A small protein that binds along exposed β-strands has two chemical tasks. It must supply hydrogen-bond partners for backbone groups otherwise satisfied by water, and it must fit its side chains among the nonpolar and charged groups alongside them. Here the strands belong to an SHSP (small heat shock protein) domain-containing protein from the fungal order Agaricales, and the binder is a 93-residue minibinder. All structures and binding effects described here are computed, not measured.

Target sequence: MNCRADPSLYTLMVAALPPSITSDMVTISANKGDRLRINAQAWGGENAAHYEWQVSFPPRDVDLSRVQARFENGGLTVRVPRFSRW

Starting binder sequence: MSLFEIYLEDNKLVIKFNGKVVGEFELSKEQKEKLEKFFKEYGPVRMESKHVEYEFEDEDGNVILRVELRVKSNGRVRVEIYDKNGKLLKKID

In the starting model, binder strand 4 pairs with the target backbone at Ser65, Val67 and Ala69, while strand 5 pairs with it at Ile28 and Ala30. Binder Met47 and Tyr54 each span these two target segments, and Phe38 and Tyr42, on the binder's first helix, rest against target Lys32. Each design is made from the current lead and compared with it.

With Val52Ile in place, the binder is predicted to outbind the starting design. This strand 5 residue only grazes target Ile28 before and after the swap, and binder Met47 loses its contact with target Val67. Isoleucine keeps the β-branching that suits a strand and adds a carbon that may improve local packing, but the contacts do not explain the gain. This design becomes the current lead.

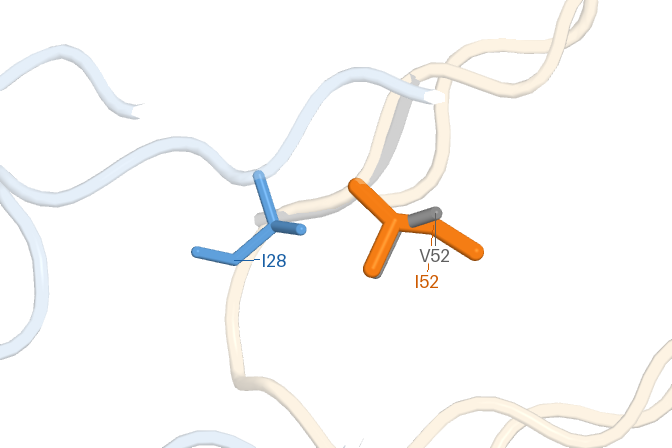
Val52Ile beside target Ile28, with the old side chain in gray, the new one in orange and the target in blue. Throughout, dashed lines are the polar contacts of just the one model drawn; the description keeps to bonds found in a majority of the models.

Once Glu57Tyr is introduced, the modelled interaction with the target strengthens. On strand 5, the glutamate hydrogen-bonds to target Asn31 and forms a salt bridge with Arg35. The tyrosine gives up both and lies against target Lys32 and Gly33, where its ring plausibly covers enough surface to compensate. Among other shifts, binder Glu55 takes over the bond to target Asn31, and binder Lys50 pairs with target Asp24. The swap is carried forward.

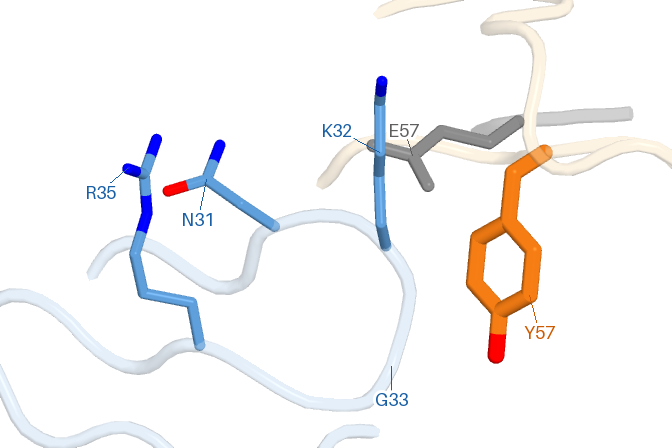
Glu57Tyr with target Asn31, Lys32, Gly33 and Arg35.

The computed effect of Glu53Arg on binding is neutral. The arginine keeps strand 5's backbone bonds to target Ile28 and Ala30 and still covers Thr27 and Ser29, but loses the hydrogen bond to Ser29 and the salt bridge to Arg37. Either these polar links are worth little, or renewed contacts between the binder's helix and target Lys32 offset them. The current lead keeps Glu53.

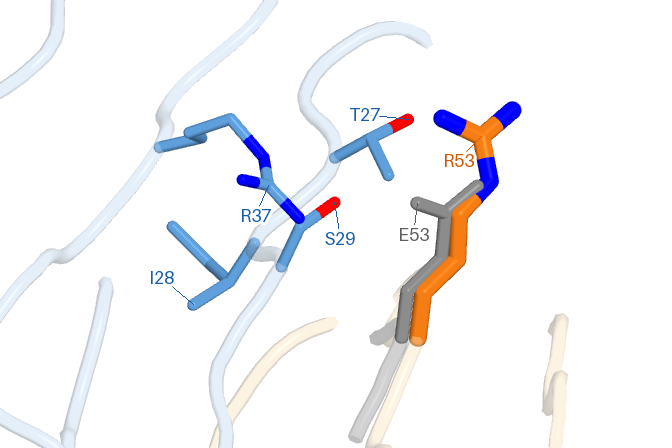
Glu53Arg with target Thr27, Ile28, Ser29 and Arg37.

The next design combines Glu48Ile, Lys50Pro and Tyr54Ala, and predicted affinity worsens. In the current lead, Glu48 on strand 4 forms a salt bridge with target Arg70, Lys50 in the following loop engages target Ser23 and Asp24, and Tyr54 sits against target Ala30 and Ser65. The variant docks differently: Ile48 pairs with target Ser56, Pro50 has no lasting partner, and Ala54 just brushes target Cys3. No single swap can be blamed, and none is kept.

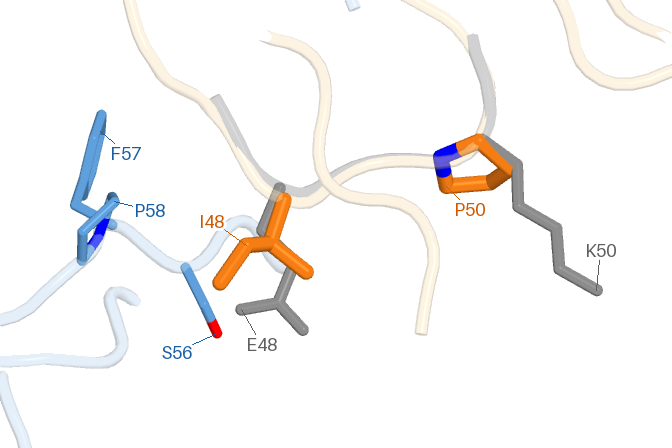
Glu48Ile and Lys50Pro near target Ser56, Phe57 and Pro58, with the old binder laid onto the new pose.

With Arg46Leu, Glu48Ile and Leu65Phe in place, the binder is expected to fall far short of the current lead. Binder Arg46 and Glu48 normally provide strand 4's backbone pairing, whereas Leu65, on strand 6, makes no steady contact with the target. The variant cannot be placed reliably, so its contacts are unknown. Loss of the salt bridge to target Arg70 is one possible cause, and crowding within the binder by phenylalanine is another. The design is set aside.

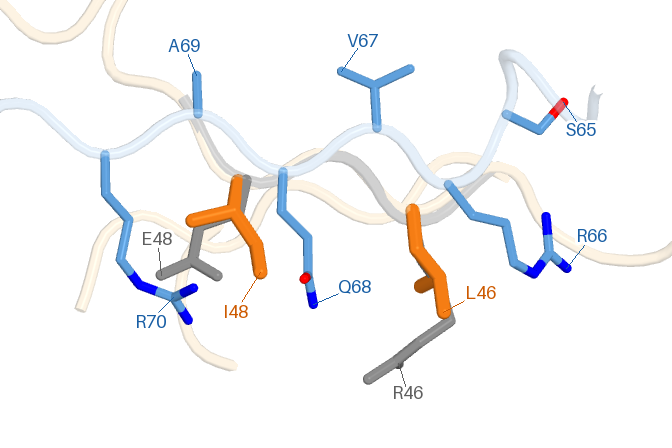
Glu48Ile and Arg46Leu along target Ser65 to Arg70, with the variant laid onto the earlier design's pose.

Once Ile52Arg is introduced, the predicted interaction weakens sharply. Although the isoleucine makes only glancing contact with target Ile28, the arginine variant has no dependable binding geometry. A long, charged side chain probably cannot be housed or solvated so close to the paired strands. A position can thus touch the target lightly and still be restrictive. Ile52 stays.

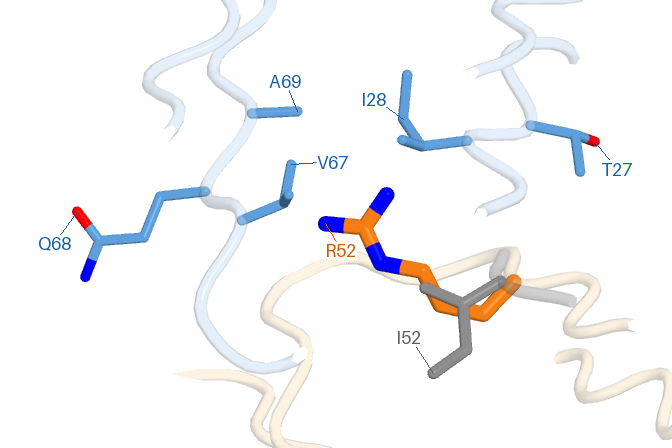
Ile52Arg with target Thr27, Ile28, Val67, Gln68 and Ala69.

The joint effect of Arg46Gln, His51Gly and Tyr57Glu on computed binding is favorable. Gln46 keeps the backbone bond to target Ser65. On strand 5, Gly51 loses the histidine's contacts with target Thr27 but adds a backbone bond to Val26 beside the existing one to Ile28. Glu57 returns to target Asn31, and binder Phe38 and Tyr42 again meet target Lys32. Glycine's flexibility may let the strand pairing extend, although no design tests it alone. All three swaps enter the current lead, undoing the earlier change at position 57.

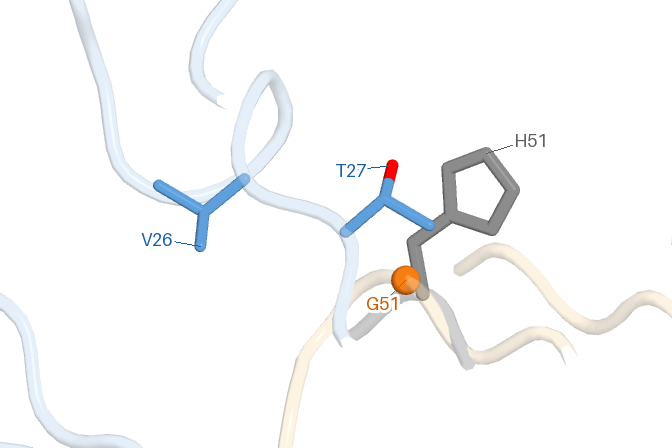
His51Gly with target Val26 and Thr27.

Gln46Glu follows, and predicted affinity is maintained. The backbone bond to target Ser65 persists, and the new carboxylate forms a salt bridge with target Arg66. An exposed ion pair often does little more than repay the cost of displacing water, which may be the case here. The current lead retains Gln46.

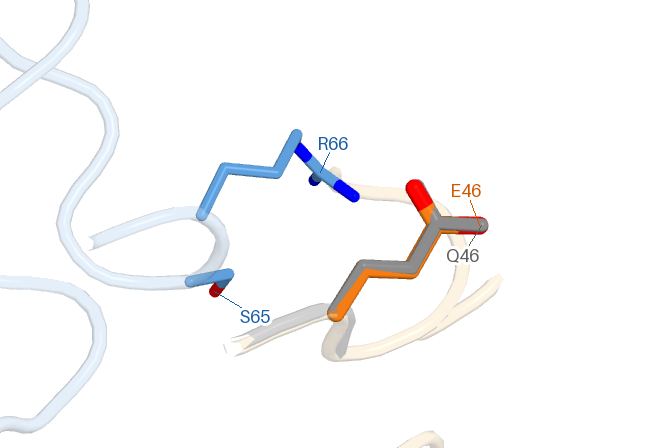
Gln46Glu with target Ser65 and Arg66.

With Glu48Arg in place, the binder is predicted to underperform the current lead. The backbone bonds to target Val67 and Ala69 survive, as does the contact with Gln68, but both the packing and the salt bridge with target Arg70 disappear. Since the strands stay paired, the likely cause is the exchange of an attractive charge for a repulsive one. Glu48 is kept.

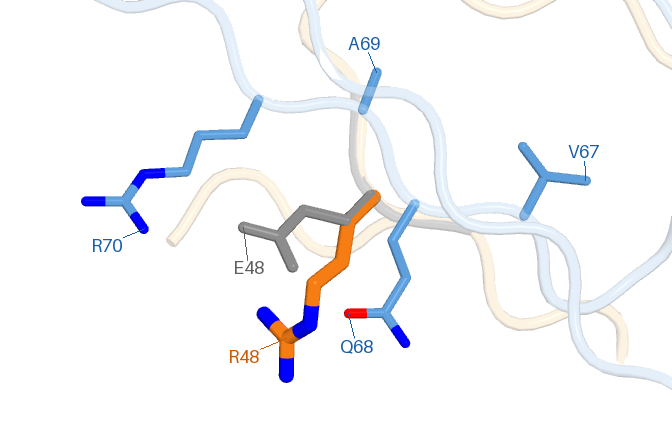
Glu48Arg with target Val67, Gln68, Ala69 and Arg70.

Once Glu53Leu is introduced, the modelled interaction persists at about the same strength. Leucine preserves the backbone pairing and still touches target Ser29, but gives up the hydrogen bond to that serine, the contact with Thr27 and the salt bridge to Arg37. Acidic, basic and nonpolar residues fare alike here, suggesting that this position works mainly through its backbone. The current lead is unchanged.

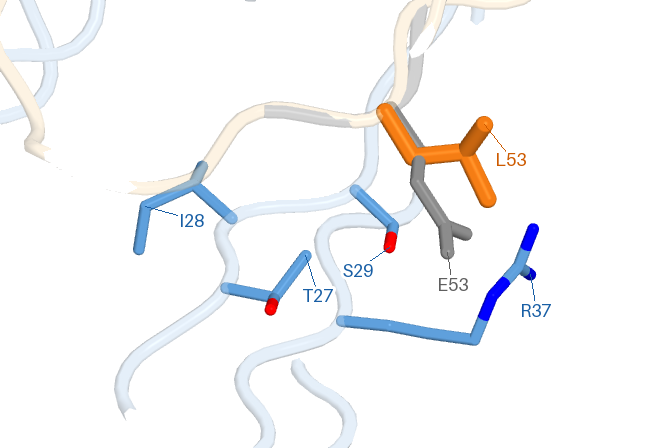
Glu53Leu with target Thr27, Ile28, Ser29 and Arg37.

The predicted effect of Met47Lys, Glu48Ile and Glu57Tyr together is severely detrimental. In the current lead, Met47 nestles against target Ile28, Ser65 and Arg66, Glu48 pairs with target Arg70, and Glu57 bonds to target Asn31. The variant yields no credible complex. Tyr57 is favorable in an earlier background, so suspicion falls on the charge placed beside target Ile28 and on the lost salt bridge, though their shares cannot be separated. The swaps are dropped.

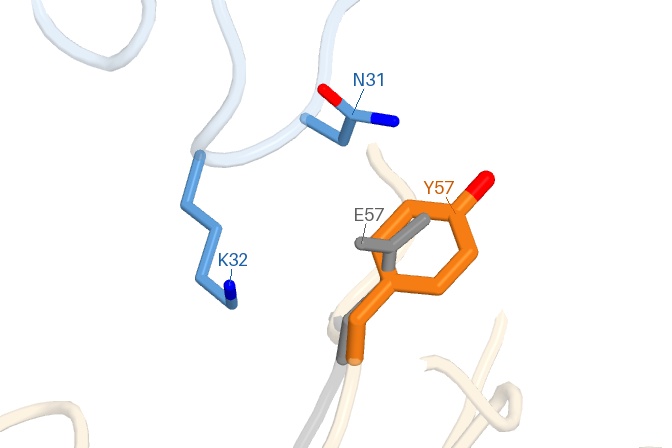
Glu57Tyr near target Asn31 and Lys32, with the variant laid onto the earlier design's pose.

Another design carries Glu48Leu, Tyr54Arg and Glu55Gln, and computed affinity worsens greatly. It removes the acid facing target Arg70 and replaces the ring lying on target Ala30, Asn31 and Ser65 with a flexible cation. Binder Glu55 bonds to target Ala30 through its backbone, which glutamine could in principle also do. The first two swaps therefore seem likelier causes, but the variant's placement is too uncertain to tell. It is not carried forward.

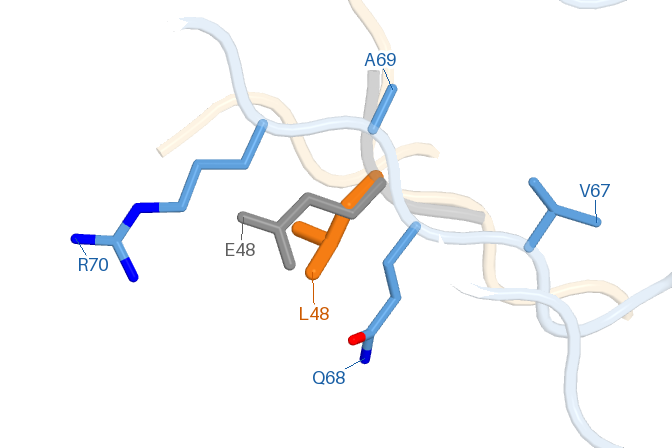
Glu48Leu with target Val67, Gln68, Ala69 and Arg70.

With Pro44Gln, Gln46Ile and Tyr54Ile in place, the binder is expected to trail the current lead by a wide margin. Gln44, in the loop before strand 4, keeps the proline's backbone bond to target Arg66. Ile46 stays paired with target Ser65 and adds contact with Arg66. Ile54, however, scarcely reaches target Ala30 and leaves Asn31 and Ser65 altogether. The missing ring is the most visible loss, although the other swaps may contribute. The current lead stands.

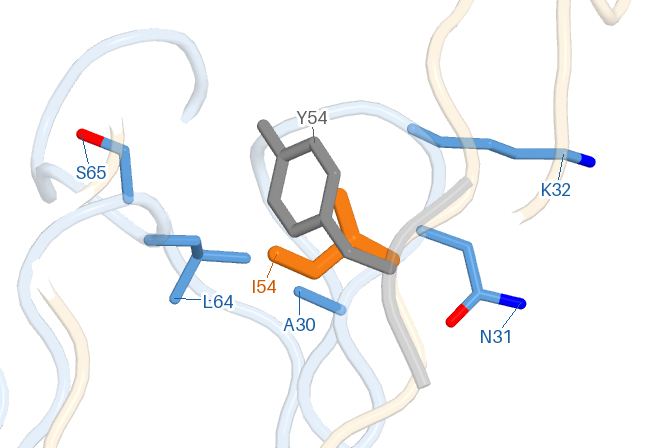
Tyr54Ile with target Ala30, Asn31, Lys32, Leu64 and Ser65.

Once Pro44Trp, Tyr54Ser and Ser73His are introduced, the computed interaction weakens drastically. No well-defined docking remains. Serine keeps a hydroxyl at position 54 but lacks the ring's reach and surface. The other swaps add bulk to binder loops, where Pro44 bonds to target Arg66 and Ser73 skims target Asp24. The result fits a need for Tyr54 without proving it, and the design is discarded.

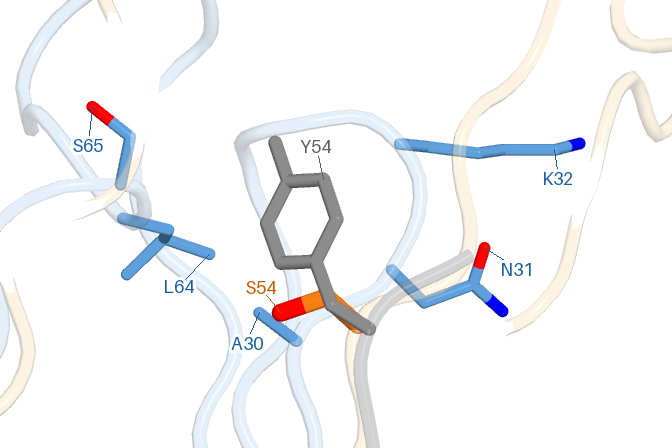
Tyr54Ser with target Ala30, Asn31, Lys32, Leu64 and Ser65.

The effect of Tyr42His on predicted binding is detrimental. This helix residue keeps its backbone bond to target Arg66, but neither it nor binder Phe38 now rests on target Lys32. The smaller, more polar imidazole is probably a poorer cover for the lysine's hydrocarbon chain. Tyr42 remains.

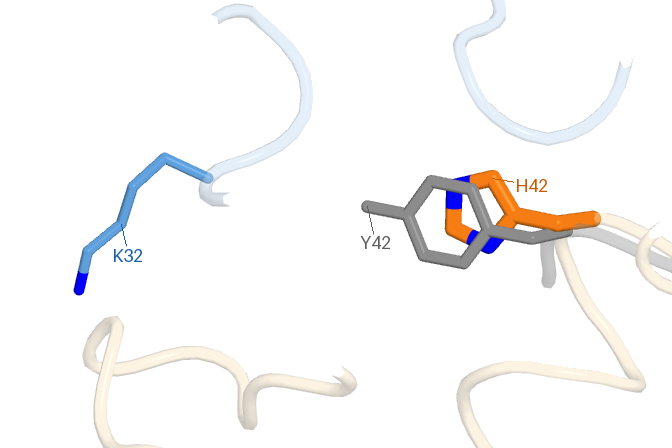
Tyr42His with target Lys32.

The swap Arg70Glu is made on binder strand 6, and predicted affinity worsens steeply. The binder's arginine hydrogen-bonds to the backbone of target Asp24 and Val26, and also to Thr27. Glutamate holds no steady contact, and binder Lys50 loses its bond to target Ser23. A carboxylate cannot donate hydrogen bonds to backbone carbonyls and may be repelled by target Asp24, which would account for the loss. The arginine is retained.

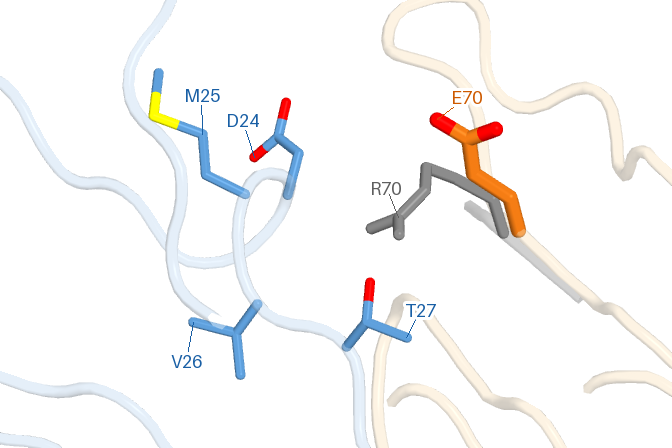
Binder Arg70Glu with target Asp24, Met25, Val26 and Thr27.

The best design overall differs from the start by Arg46Gln, His51Gly and Val52Ile. It is predicted to bind far better than the starting binder, and its interface is modelled with confidence.

Final binder sequence: MSLFEIYLEDNKLVIKFNGKVVGEFELSKEQKEKLEKFFKEYGPVQMESKGIEYEFEDEDGNVILRVELRVKSNGRVRVEIYDKNGKLLKKID

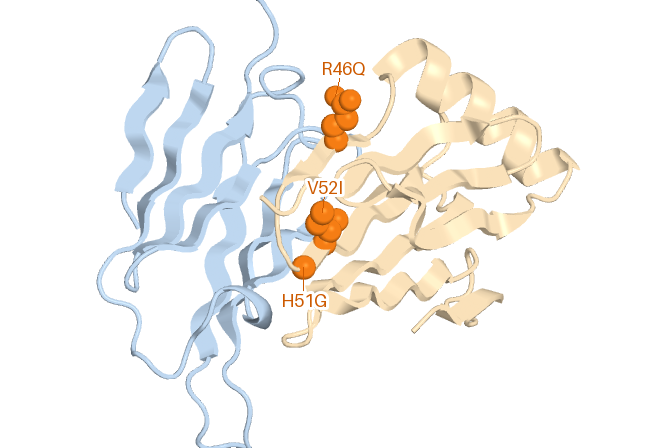
The whole final complex, with the target in pale blue, the binder in pale orange and the side chains that differ from the start as orange spheres.

The predictions favor a binder that pairs with both target segments: binder positions 46 and 48 with target Ser65, Val67 and Ala69, and positions 51, 53 and 55 with target Val26, Ile28 and Ala30. Single swaps support four binder side chains: Arg70 as a hydrogen-bond donor to the target backbone, Glu48 as the acid facing target Arg70, Tyr42 as a broad ring over target Lys32, and nonpolar, β-branched Ile52 near target Ile28. Combined swaps suggest, less firmly, glycine at 51, a large aromatic at 54 and a nonpolar chain at 47.

Binder positions 46, 53 and 57 allow more latitude, and gaining a salt bridge at 46 or losing one at 53 hardly alters predicted binding. The changes to avoid are positive charge at 48 or 52, an acid at 70, histidine at 42, and combinations that remove Glu48 or Tyr54.